A phenylalanine on one of the target's strands lay at the heart of the site, with the starting binder gathered around it. The target was a nuclear transport factor 2 family protein from Sphingomonadales, and the binder a helical minibinder of 69 residues. All structures were predicted and all binding outcomes inferred from them; nothing was measured.

Target sequence: MGRQETALMVLGEIKTGAIDPARFEPDGIWWSNAGFSLSIAEFNGLLGLLHEQTEAGIAVTPGRVLEVDDTVVIEATSHAMLRNGTRYDNRYAFLFRFEDEVLSEVREYSDTAHVFQTFDLQT

Starting binder: SEVREALEKGADKVDNGEEVSPSEMREIVRIAKKDPEEAREIAREVRRERKGSPASPFLFVVLVLIRQP

Here is the predicted structure of the unmutated complex.
């Protein structure tokens, strides 16, 4: 499976509430433009909690896909309806860095304020 | 308190354009789990005092992760 296909599969798995850690190196990370990084296990913990608040998961729609050297760049949008009736829509650039055919890092550039204005932290 | 120091340290790092690594995040979360109610209160205070800063998304994630086993 090629690098672009792997990156697109990761984005597609977001709708399910967890991405497959086997696609990543053991020390693989997910970075946010809010200035922090998570292990893939921690990212899945976060994603699962967000997923539980949605009616049908966060659907990510990829746009342009570019590949340079060991990096795949994907522009994307997302949409979710939350169980409380609120809409969540976001816009992204994702940078997927590979070591050979295995992901070492995902860099997520998004509207980080929108996530926190939409999802409930009261738990 | 230990919880306050940990949360404010992470918030300060992101506000200064520094990055919080996964190992730092794990340590902050470990400390915050010692008193989750205090962590929530501190996060509310920091969000009010640092309105519009990247500390808000950082603290949101900490509050989510303290719920994990």
């Amino acid at each position: 499976m090629g690098r672009q296909e792997t990156a697109l599969m990761v984005l597609g798995e977001i709708k399910t509430g967890a991405i497959d850690p086997a696609r990543f190196e053991p020390d693989g990370i997910w970075w946010s433009n809010a200035g922090f990084s998570l292990s893939i296990a921690e990212f899945n913990g976060l994603l699962g909690l967000l997923h539980e608040q949605t009616e049908a998961g966060i659907a990510v729609t990829p746009g342009r896909v570019l590949e340079v050297d060991d990096t795949v760049v994907i522009e994307a949008t997302s949409h979710a309806m939350l169980r409380n009736g609120t809409r969540y829509d976001n816009r992204y650039a994702f940078l997927f860095r590979f070591e050979d055919e295995v992901l070492s890092e995902v860099r997520e550039y998004s509207d980080t304020a929108h996530v926190f204005q939409t999802f409930d932290l009261q738990t | 308190s230990e919880v306050r120091e940990a949360l404010e340290k992470g918030a300060d790092k992101v506000d200064n354009g520094e990055e919080v690594s996964p190992s730092e995040m794990r340590e902050i979360v470990r400390i915050a789990k010692k008193d989750p109610e205090e962590a929530r209160e501190i996060a509310r205070e920091v969000r009010r005092e640092r309105k519009g800063s990247p500390a808000s998304p950082f603290l949101f994630v900490v509050l989510v992760l303290i719920r994990q086993p």

That phenylalanine, target F36, met binder V20, M25, F58 and V61. Binder helix 2 and the preceding loop lay against the target's strands, while helix 4 reached across a nonpolar surface that included target L46, L49, F116 and L121.

## Trial 1: S56→Q

Binder S56, in helix 4, only grazed target F116. The binder's annotation for S56→Q was essentially no change in predicted binding. The glutamine packed against F116, apparently to little benefit, and the starting design remained the running best.

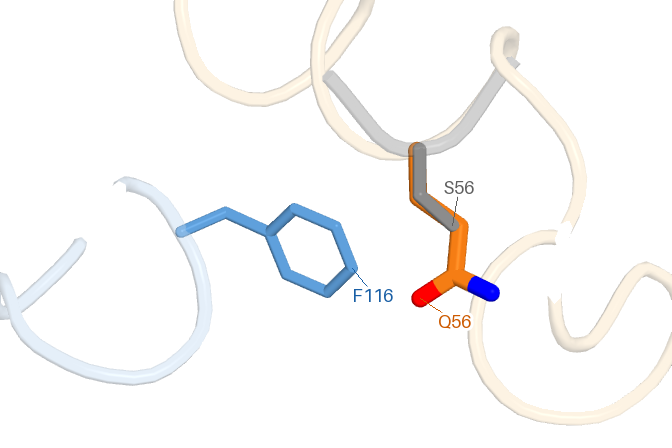
Binder S56→Q beside target F116, with the old side chain gray, the new one orange and the target blue. Each close-up shows one of several predicted models, with close polar atoms joined by dashes; the text counts only contacts that most of the models share.

## Trial 2: P54→L

Binder P54, early in helix 4, brushed target A34. Scored the P54→L variant; the computed verdict was inconsequential, and it was dropped. The leucine could not be placed reliably, so contacts offered no explanation.

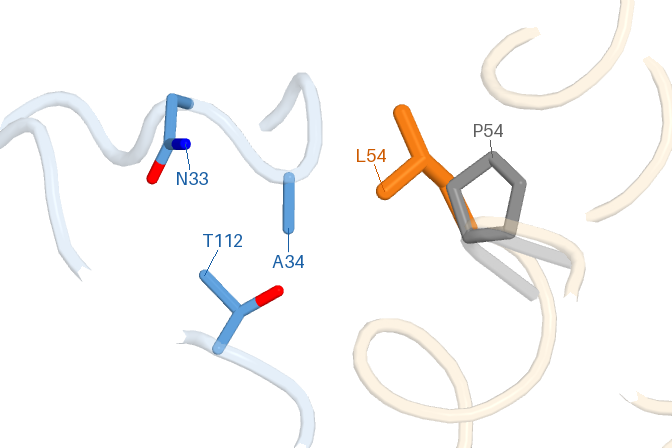
Binder P54→L with target N33, A34 and T112.

## Trial 3: L65→Q

Binder L65, late in helix 4, rested against target E42. The entry for L65→Q listed its predicted effect on binding as unfavorable. The variant's pose was uncertain, but a polar amide may cover the nonpolar stem of that glutamate less well than leucine.

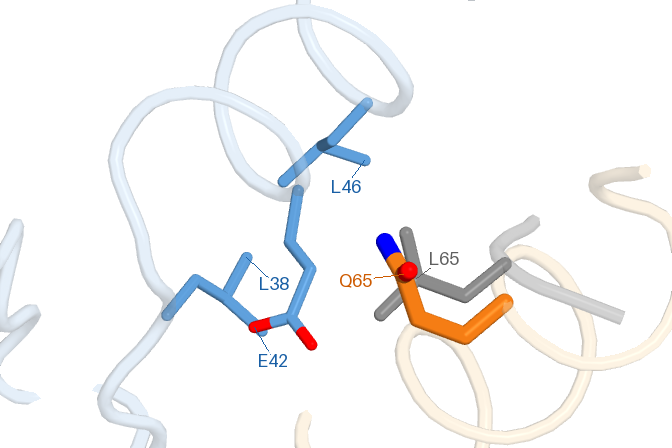
Binder L65→Q with target L38, E42 and L46.

## Trial 4: V61→W

Binder V61, in helix 4, sat among target F36, L38 and L46. V61→W was annotated as making the binder's predicted binding worse. No dependable pose emerged; the indole was probably too bulky for a space that suited valine.

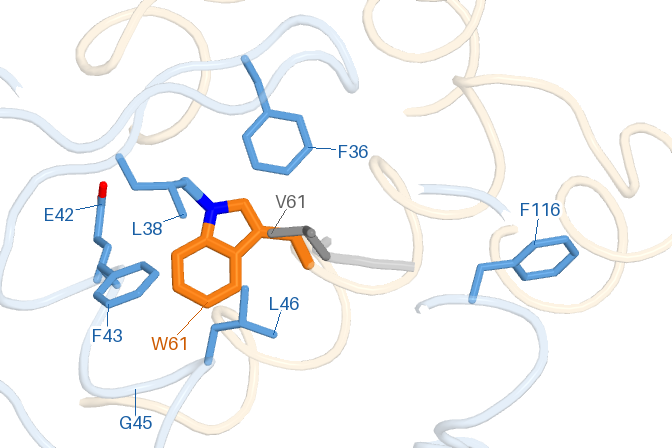
Binder V61→W amid target residues including F36, L38, F43 and L46.

## Trial 5: E18→K

Binder E18, in the loop after helix 1, made only glancing contact with target G35. Scored the E18→K variant; the predicted verdict was inconsequential, and it was not kept. The lysine's placement was unresolved, though tolerance of a charge reversal suggested that this side chain contributed little.

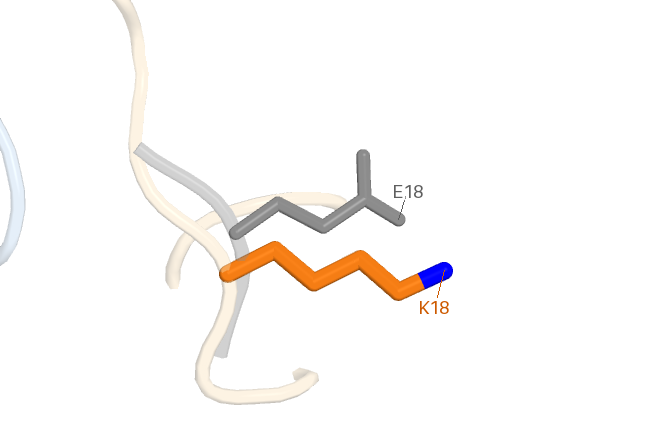
Binder E18→K, with no target residue near enough to draw.

## Trial 6: S56→H

This substitution put a ring on binder position 56, where serine skimmed target F116. The entry for S56→H listed its computed effect as roughly null. The histidine had no trustworthy placement to interpret, and the starting design stayed the running best.

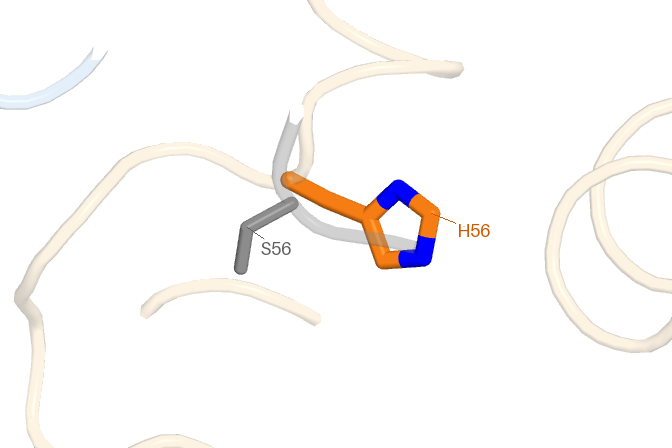
Binder S56→H, with no target residue within drawing range.

## Trial 7: P22→A

Binder P22, in helix 2, lay against target strand residues I29, S37 and L38. The annotation for P22→A was far better predicted binding, and the variant became the running best.

Alanine kept S37 and L38 but let go of I29. Binder F60 also lost its packing with target V115, and binder R67 its packing with target T123. These losses did not explain the gain. Possibly removing the rigid proline ring let the helix settle more comfortably against the strand.

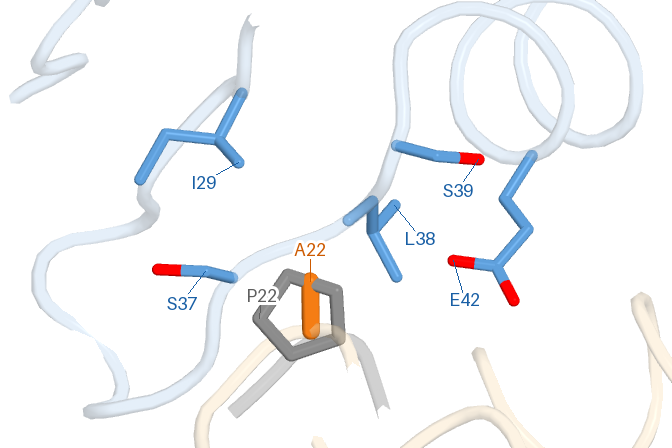
Binder P22→A with target I29, S37, L38, S39 and E42.

## Trial 8: R67→V

In the running best, binder R67 of helix 4 hydrogen-bonded to the backbone of target L121 and Q122. Scored the R67→V variant; the predicted verdict was detrimental. Valine held no lasting target contact, although binder F60 regained target V115. The likely cost was the loss of a long hydrogen-bond donor able to reach the target's tail.

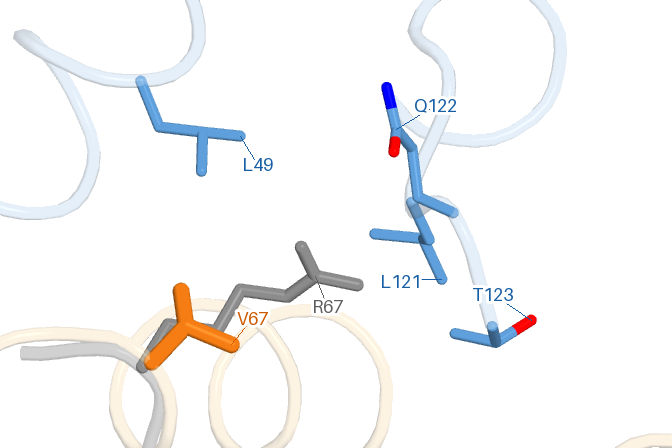
Binder R67→V with target L49, L121, Q122 and T123.

## Trial 9: R47→K

Binder R47, in helix 3, leaned on target F116. The entry for R47→K listed its modelled effect on binding as unfavorable. Lysine made no persistent target contact, and binder P57 lost target A34. Since the charge was preserved, arginine's reach and flat guanidinium group probably mattered against the aromatic ring.

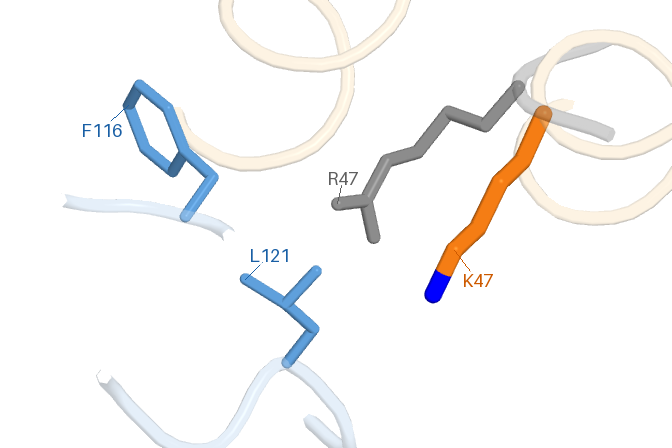
Binder R47→K with target F116 and L121.

## Trial 10: V61→M

Binder V61 touched target F36 and L38 in the running best. V61→M was annotated as making predicted binding far worse. The pose was uncertain, but methionine, like tryptophan, is hydrophobic and larger than valine, suggesting that hydrophobicity could not make up for the wrong shape.

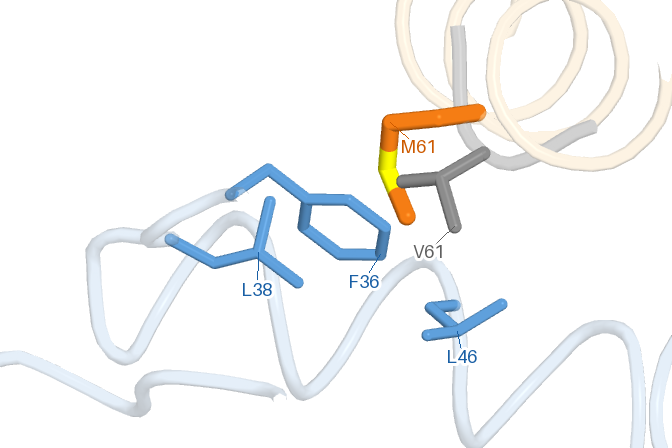
Binder V61→M with target F36, L38 and L46.

## Trial 11: L65→K

This substitution put a positive charge where binder L65 met target E42. Scored the L65→K variant; the computed verdict was strongly detrimental. There was no reliable pose to support a salt bridge. Together with L65→Q, the result suggested a need for nonpolar packing despite the neighboring acid.

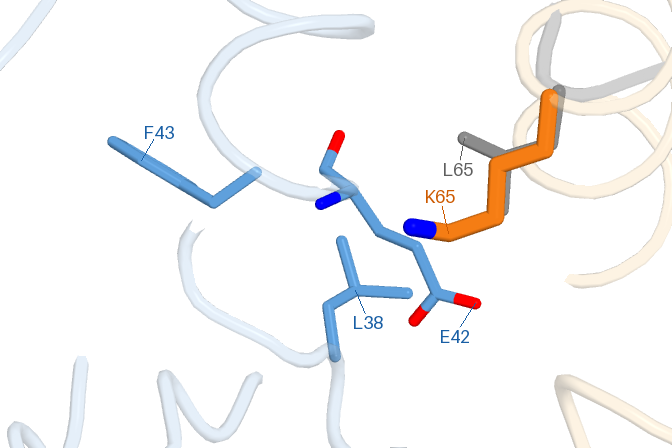
Binder L65→K laid onto the earlier design's pose, with target L38, E42 and F43.

## Trial 12: A22→D

Binder A22 nestled against target S37 and L38. The entry for A22→D listed its predicted effect as strongly unfavorable. Aspartate could not be positioned with confidence. Like proline it is larger than alanine, and its charge may have been costly to bury against the strand.

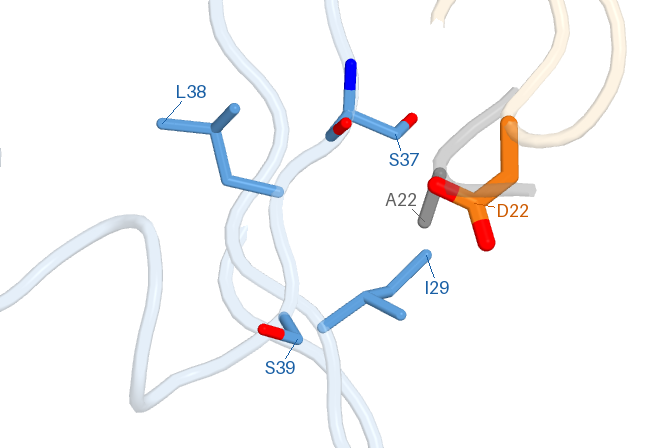
Binder A22→D with target I29, S37, L38 and S39.

## Trial 13: V61→Q

A polar side chain replaced binder V61 at its contact with target F36 and L38. The annotation for V61→Q was far worse predicted binding. The pose was again unresolved. Tryptophan, methionine and glutamine all exceed valine in size, so a tight fit seemed the shared problem, with polarity perhaps adding to it here.

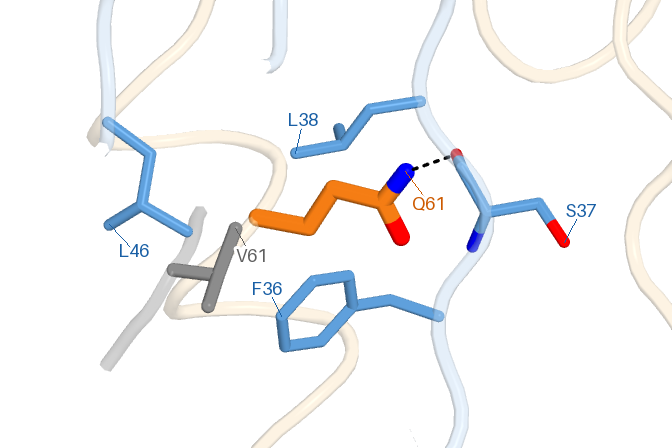
Binder V61→Q with target F36, S37, L38 and L46.

## Trial 14: F58→V

Binder F58, in helix 4, packed against target F36. Scored the F58→V variant; the modelled verdict was detrimental. Valine still reached F36, but binder V14 lost target G35 and binder P57 lost target T112. The larger ring may have braced the surrounding interface.

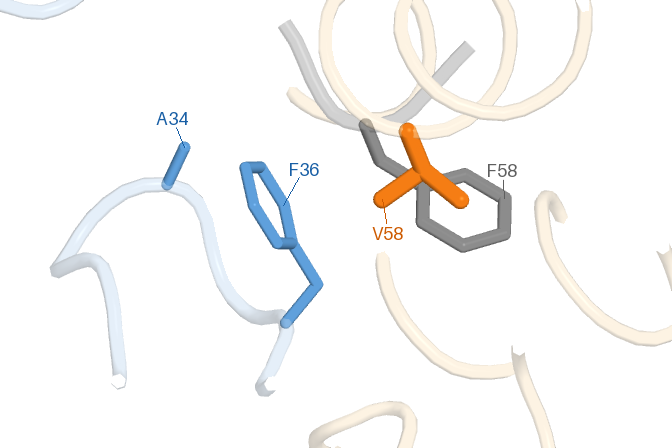
Binder F58→V with target A34 and F36.

## Trial 15: S56→Q

S56→Q came up again, now alongside A22, in a design where binder S56 already rested on target F116. Its entry listed the predicted effect on binding as favorable, and the variant became the running best.

Glutamine kept the F116 contact. Binder F60 gained packing with target F119, while binder E19 lost its packing with target W31. The same substitution had been neutral in trial 1, so P22→A may have seated the binder where the longer side chain could help.

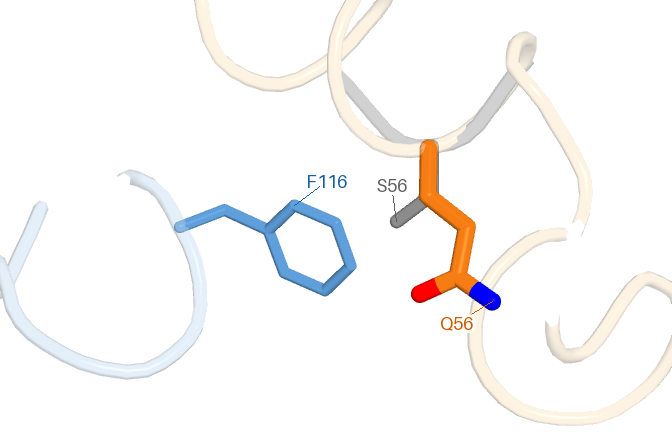
Binder S56→Q beside target F116.

## Trial 16: P57→F

Binder P57, in helix 4, touched target A34, T112 and F116. P57→F was annotated as improving predicted binding and was carried forward.

Phenylalanine kept those partners and added target F36 and V115, though binder V64 lost target L121. The ring probably filled nonpolar space between the target's strand and helix. Removing a proline may also have steadied helix 4.

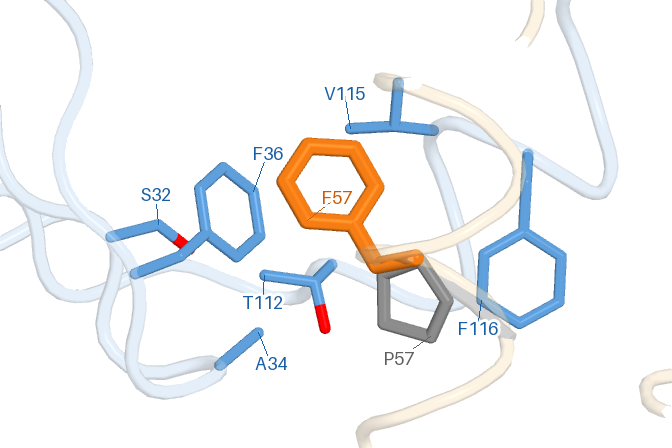
Binder P57→F with target S32, A34, F36, T112, V115 and F116.

## The overall best

The best design combined P22→A, S56→Q and P57→F. It was predicted to bind far better than the start, and its interface was modelled with confidence.

Final binder: SEVREALEKGADKVDNGEEVSASEMREIVRIAKKDPEEAREIAREVRRERKGSPAQFFLFVVLVLIRQP

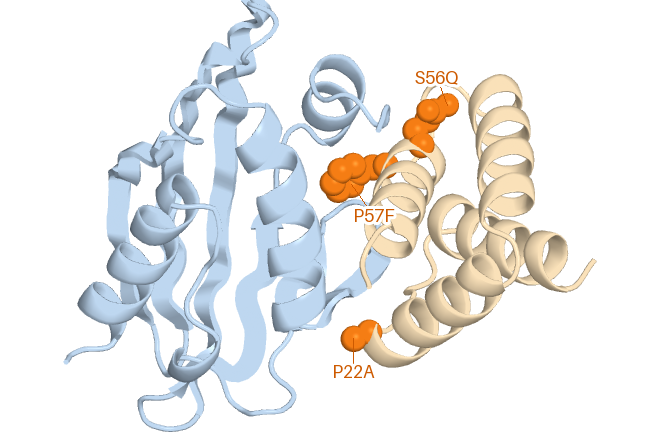
The whole final complex, with the target pale blue, the binder pale orange and side chains that differ from the start as orange spheres.

## What the target wanted

The predictions favored a nonpolar face on binder helix 4 covering target F36, L38, L46 and F116. That meant aromatic rings at binder 57 and 58, a compact valine at 61, and leucine at 65 against target E42. They also favored a small alanine at binder 22 and, with it present, glutamine at 56. Arginine was preferred at binder 47, near target F116, and at binder 67, where it hydrogen-bonded to the target's tail.

Binder V20 paired its backbone with target G35 and S37, binder E19 hydrogen-bonded to target W31, and binder F60, L63 and V64 extended the nonpolar face, though none of these was varied. The substitutions tried at binder 18 and 54 made little difference.

On the binder, the predictions disfavored larger side chains at 61, polar or charged ones at 65, aspartate at 22, valine at 58 or 67, and even the conservative lysine at 47.